# Mutating a minibinder against a DUF2218 protein

The target is a DUF2218 domain-containing protein from Actinomycetes.

Target sequence: MATDAPARYAKQLGSHLGRRLTVVNEDSATRILFDGGECRLVCGDNALHMYASGSSEEVLDRIEDVVGRHLERFGARAGLVVNWVR

Starting binder: QSQSMEMTVNYNGNPEIAAMLILYIIALLAYVAAEGDEEEMREIREMIREMERELERLIREAQQ

This is the structural model for those sequences.
């Protein structure tokens, strides 16, 4: 193991997950459930896929505004390719 | 009415990067969910920035 950073951040993040998010680990996906929406994260061999759904366009706009913009900015700096489809 | 979207991030098959990306996305979703709680949003934003630094380091090491 090159680092224990994932475990450390998971512990820190747990203090904020509480009532707001539910994380369900499945064999082929991680599901994140929250009020008004759900995200599924699927790890492929070389890519992480996120499928987001929401009860309203406003929820999806907020997810895209925060999640999408952070990943696009970060990916550009870090040499990751981020593709976004709505 | 439900809406949906899809996003893909390529990480070159590195499991440490994949694990950190999953956590990063969960932190971003926690930030979205914390809307209205300024103190919680500030704490999560700090964690997001730390995760970005660690991810950037891991990605650069993997590309070397």
């Amino acid at each position: 193991m090159a680092t224990d950073a994932p475990a450390r951040y998971a512990k820190q993040l747990g203090s904020h997950l509480g009532r707001r998010l539910t994380v369900v680990n499945e064999d082929s996906a991680t599901r994140i459930l929250f009020d008004g929406g759900e995200c599924r994260l699927v790890c492929g061999d070389n890519a992480l896929h996120m499928y987001a759904s929401g009860s309203s366009e406003e929820v999806l706009d907020r997810i895209e505004d925060v999640v999408g913009r952070h990943l696009e900015r970060f990916g550009a700096r870090a040499g990751l390719v981020v593709n976004w489809v709505r | 009415q439900s809406q949906s979207m899809e996003m893909t991030v390529n990480y070159n098959g590195n499991p440490e990067i994949a694990a950190m990306l999953i956590l990063y996305i969960i932190a971003l979703l926690a930030y979205v969910a914390a809307e209205g709680d300024e103190e919680e949003m500030r704490e999560i934003r700090e964690m997001i920035r730390e995760m970005e630094r660690e991810l950037e380091r891991l990605i650069r090491e993997a590309q070397q």

All structures and outcomes here are computed predictions, untested by experiment.

## The binder's strand

Problem: Is E6→T in the binder's strand likely to strengthen binding?

Solution: No, it is probably neutral. Threonine rests against target Y51 as glutamate did, though the backbone hydrogen bond to target V85 disappears. The starting design remains the baseline.

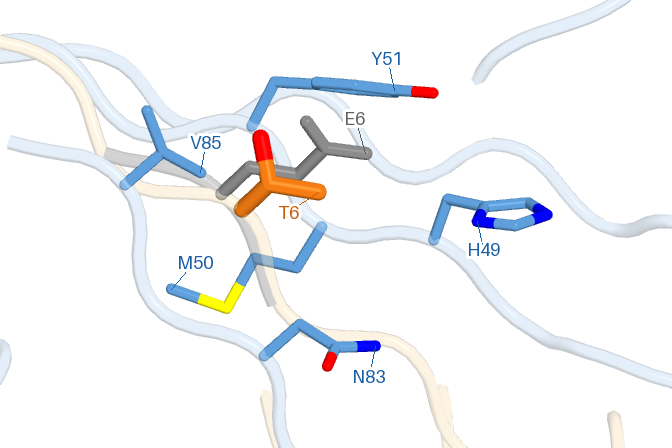
E6→T near target Y51 and V85, with the old side chain gray, the new one orange and target residues blue. Here and below, any dashes link polar atoms that lie close in one sampled model; the discussion ignores those that don't recur across predictions.

Problem: Are E6→S, M41→R and R49→E together favourable or unfavourable for binding?

Solution: Neither; they look neutral. Serine keeps both the target Y51 contact and the V85 backbone bond. Binder positions 41 and 49, in the second helix, make no lasting target contact before or after.

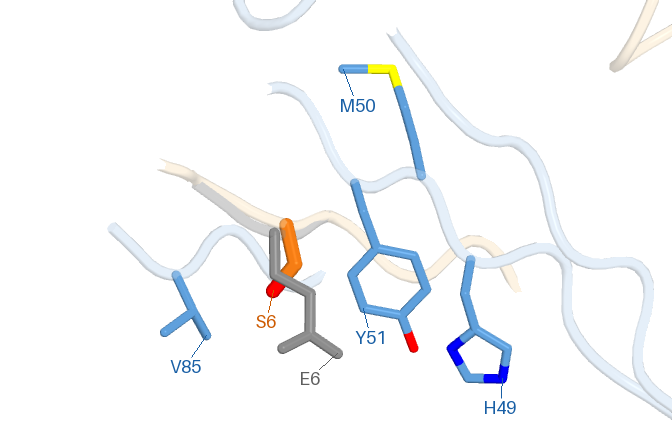
E6→S beside target H49, Y51 and V85.

Problem: Will the target be bound less tightly after Q3→E, at the strand's start?

Solution: No, about equally tightly in the prediction. Glutamate still touches target L60 but loses target E57 and the backbone bond to G54, suggesting that this end contributes little.

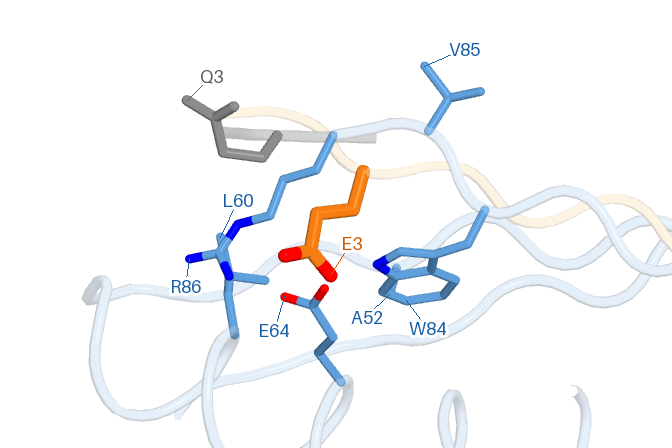
Q3→E near target L60, E64 and R86, with the old binder superimposed on the new pose.

Problem: Do M7→I, I22→K and E56→R make this a better binder?

Solution: No, it is predicted to be no different. Binder I7 keeps target M50, L71 and W84 but loses V82. In the first helix, K22 trades target L48 for a hydrogen bond to T30. In the second, R56 puts a like charge beside target R77, which loses its salt bridges. Gains and losses may cancel.

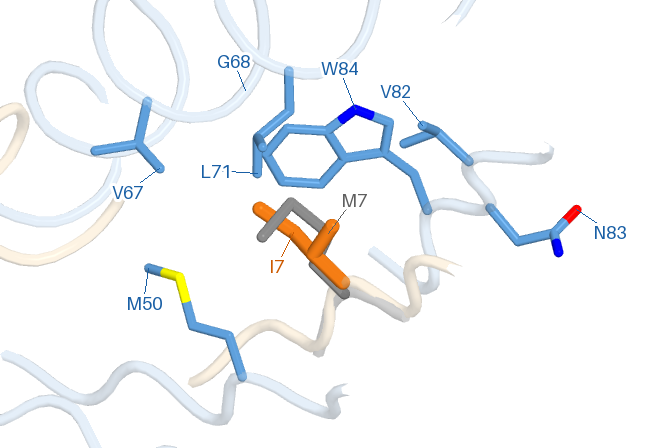
M7→I among target M50, L71, V82 and W84.

Problem: E6→M, I22→K and L23→I would impair recognition of the target. True?

Solution: Not true; predicted recognition stays steady. Binder M6 preserves glutamate's contacts, K22 again bonds to target T30, and I23 adds target Y9 to its contacts with P6 and A10. The baseline is still the starting design.

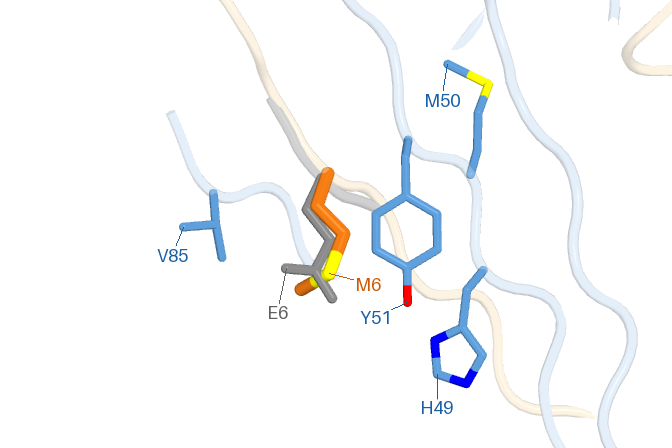
E6→M beside target Y51 and V85.

## The strand and the first helix

Problem: Are Q1→M, V9→I and A33→E likely to strengthen binding?

Solution: No, they are probably neutral. The binder's first residue only grazes the target either way, and I9 meets the same hydrophobic target residues as valine: L71, L80 and V82. Binder E33, ending the first helix, gains contacts with target L21 and F34 and a salt bridge to R62, without apparent overall benefit.

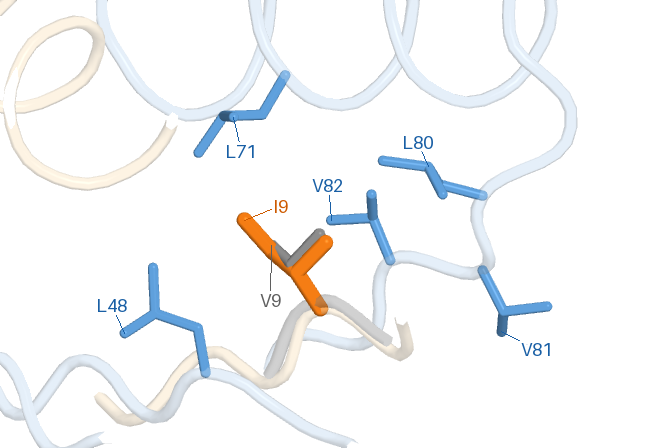
V9→I against target L71, L80 and V82.

Problem: State whether A33→S is favourable or unfavourable for binding.

Solution: Neither, according to the prediction. Serine lies against target R20 and hydrogen-bonds to it through the backbone, just as alanine does. Its hydroxyl adds no new interaction.

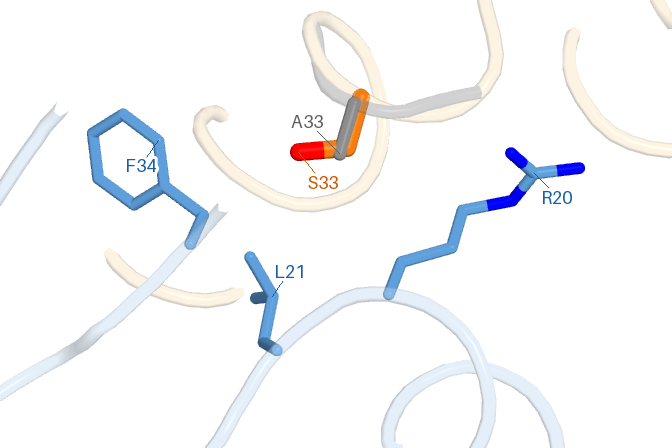
A33→S near target R20, L21 and F34.

Problem: Will the target be bound less tightly after E6→T, N12→G and A30→L?

Solution: No, more tightly in the prediction, and this variant becomes the baseline. In the first helix, binder A30 only brushed the target, whereas leucine packs against target H16, L17, R20 and L21, plausibly filling spare room. Binder G12 gains a backbone bond to target N46, perhaps because glycine lets the loop turn more freely. Binder T6 keeps glutamate's contacts. E6→T alone was neutral, which points to the other two mutations without separating them.

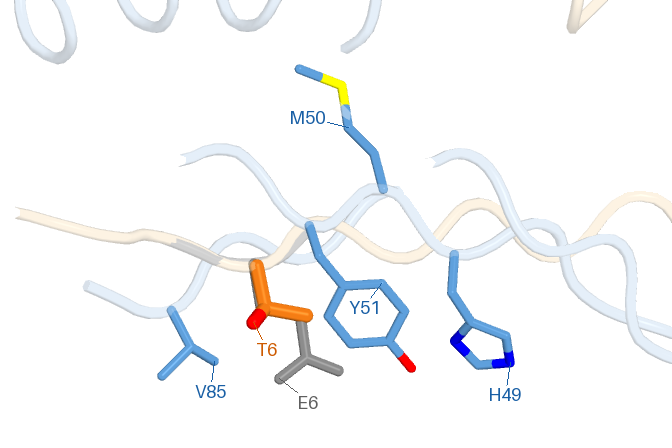
E6→T beside target H49, Y51 and V85.

Problem: Does M7→I on its own make this baseline a better binder?

Solution: Yes, it is predicted to, and it joins the baseline. Isoleucine keeps the backbone bond to target M50 and the packing with M50, L71 and W84, while losing V82. Elsewhere, binder L21 reaches target L80. A β-branched side chain suits a strand and may steady it. The earlier neutral variant containing M7→I had other mutations and a different baseline, either of which could have hidden the benefit.

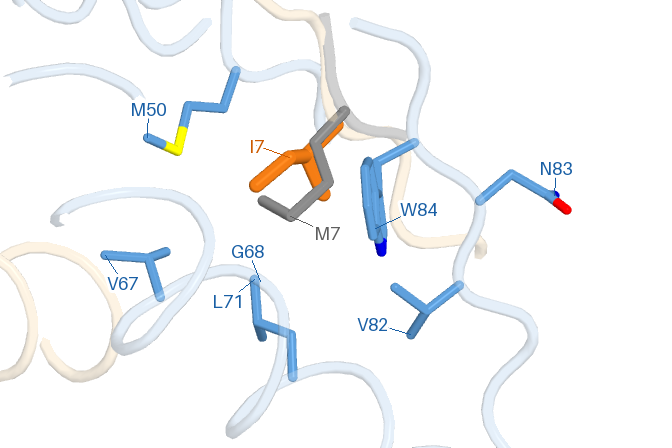
M7→I facing target M50, L71 and W84.

## The second helix and target R77

Problem: E52→D would impair recognition of the target. True?

Solution: True, predicted recognition is impaired, so the baseline stands. Aspartate retains the target F74 contact and the R77 salt bridge, so its own contacts do not explain the loss. It is shorter and less suited to helices, which might shift the fit: binder V9 loses target L71, and binder M51 loses target L13.

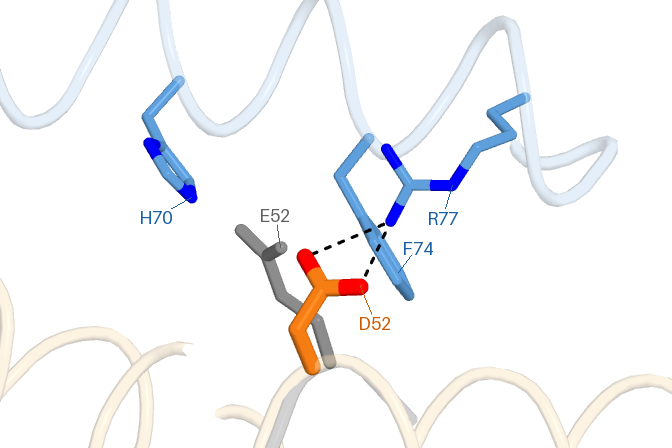
E52→D near target H70, F74 and R77.

Problem: Are I7→L, E52→S and E56→D likely to strengthen binding?

Solution: No, they probably weaken it greatly. Binder L7 keeps isoleucine's contacts but lacks its β-branch. Binder S52 exchanges the target R77 salt bridge for a hydrogen bond to R73, while D56 keeps its bridge. Both shortened side chains leave target F74. Lost packing may matter here, but no single mutation can be blamed.

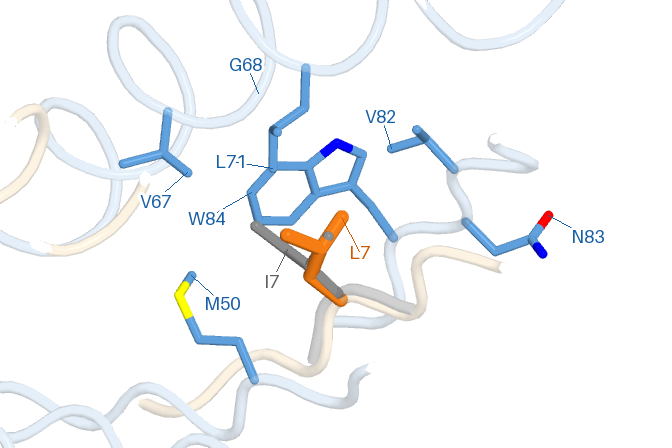
I7→L among target M50, L71 and W84.

## The loop and the helical faces

Problem: Are Y11→F, L28→H and M47→I together favourable or unfavourable for binding?

Solution: Strongly unfavourable in the prediction. Without a hydroxyl, the binder's loop residue F11 loses the hydrogen bonds to the backbone of target G44 and D45. The more polar binder H28 trades target V67 for V66, and I47 keeps target L13 but loses Q12. Binder I7 and V9 both lose target L71. Any of these changes could contribute.

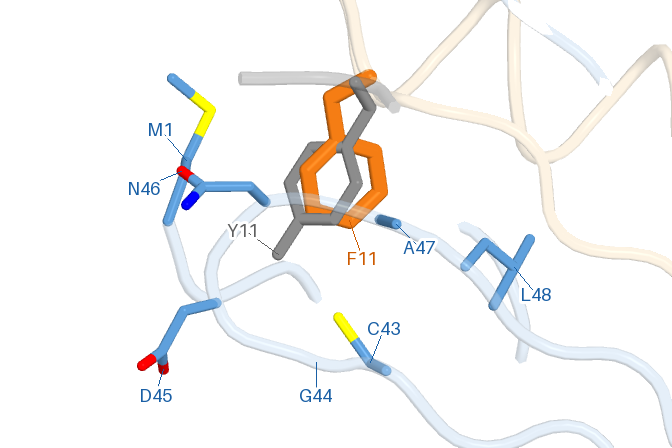
Y11→F beside the target segment from C43 to L48.

Problem: Will the target be bound less tightly after I59→V?

Solution: No, about as tightly as before, by prediction. Near the end of the second helix, the smaller valine keeps target L80 and gives up F74, a contact that seems dispensable at this position.

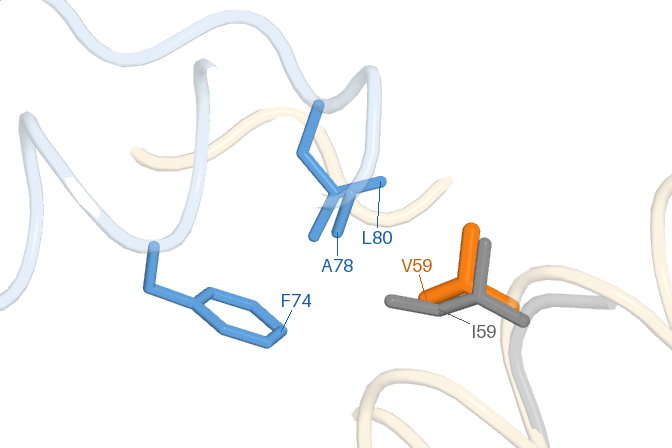
I59→V near target F74, A78 and L80.

Problem: Does Y31→Q make this a better binder?

Solution: No, it is predicted to be much the same. Tyrosine in the baseline only skims target V66, and glutamine packs against it. This first-helix position apparently needs no aromatic ring.

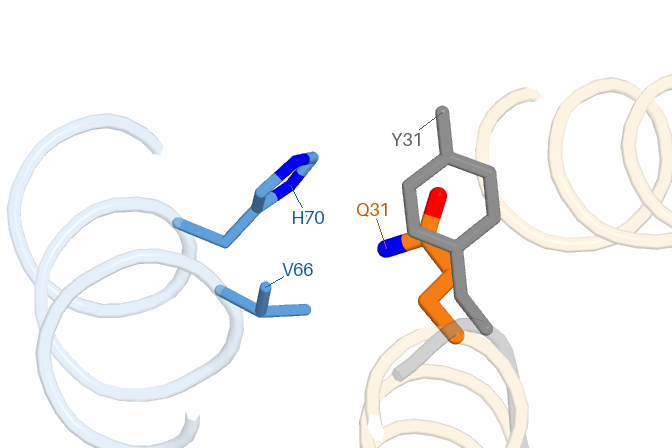
Y31→Q beside target V66 and H70.

Problem: Y24→R, I25→L and I44→V would impair recognition of the target. True?

Solution: True, predicted recognition is severely impaired. Binder Y24 packed on target L71, which arginine hardly reaches. Binder L25 keeps L71 but swaps target L41 for L48, and the shorter V44 loses target H16. Thinner hydrophobic packing is a plausible shared cause.

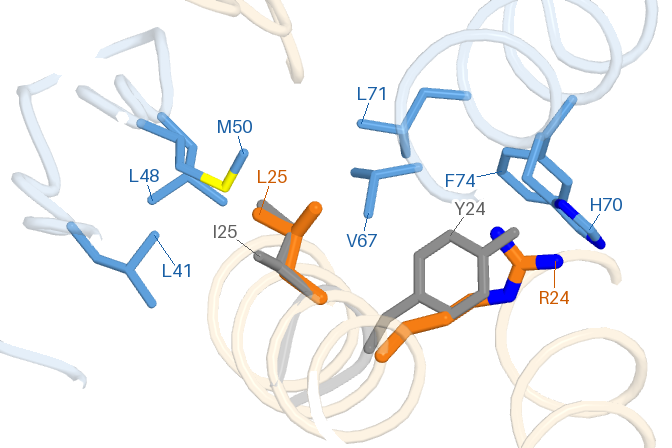
Y24→R and I25→L near target L41, L48, H70 and L71.

Problem: Are T6→G, Y11→F and I25→T likely to strengthen binding?

Solution: No, they probably weaken it greatly. Binder G6 has no side chain to offer target Y51, and glycine tends to loosen strands. Binder F11 again lacks the hydroxyl's bonds. Binder T25 trades target L71 for M50 and brings a polar group into hydrophobic surroundings. Their separate effects remain unknown.

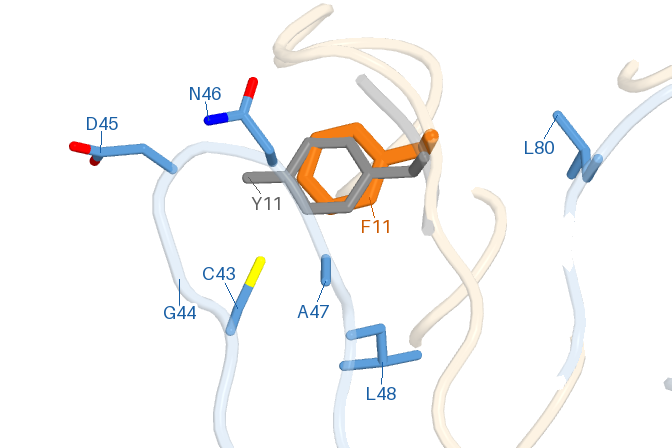
Y11→F near target G44, D45 and N46.

## The whole interface

The best design carries E6→T, M7→I, N12→G and A30→L. It is predicted to bind far better than the start, with a confidently modelled interface.

Final binder: QSQSMTITVNYGGNPEIAAMLILYIIALLLYVAAEGDEEEMREIREMIREMERELERLIREAQQ

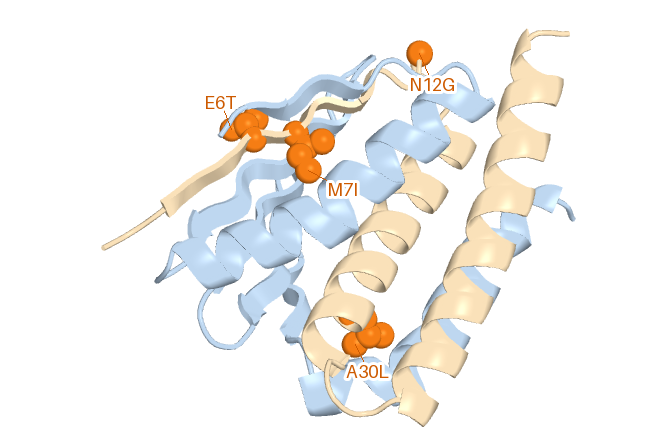
The final complex, with the target pale blue, the binder pale orange and the mutated side chains as orange spheres.

The predictions favour a binder strand that pairs with target L48 to A52 on one side and V81 to V85 on the other. Binder position 7 does best with isoleucine, and position 9 accepts valine or isoleucine, both facing target L71. Position 6 tolerates varied side chains against target Y51. In the loop, the favoured pair is Y11, bonding to the target backbone, and G12.

In the binder's helices, the predictions favour hydrophobic bulk at Y24, I25, L28, L30 and I44, and glutamate at 52 beside target F74 and R77. Positions 3, 31, 33 and 59 tolerate the mutations tried.

The predictions argue against shortening binder E52. They also caution against removing the Y11 hydroxyl, placing glycine at 6, or putting polar residues at 24, 25 or 28, although those mutations appear only in combinations.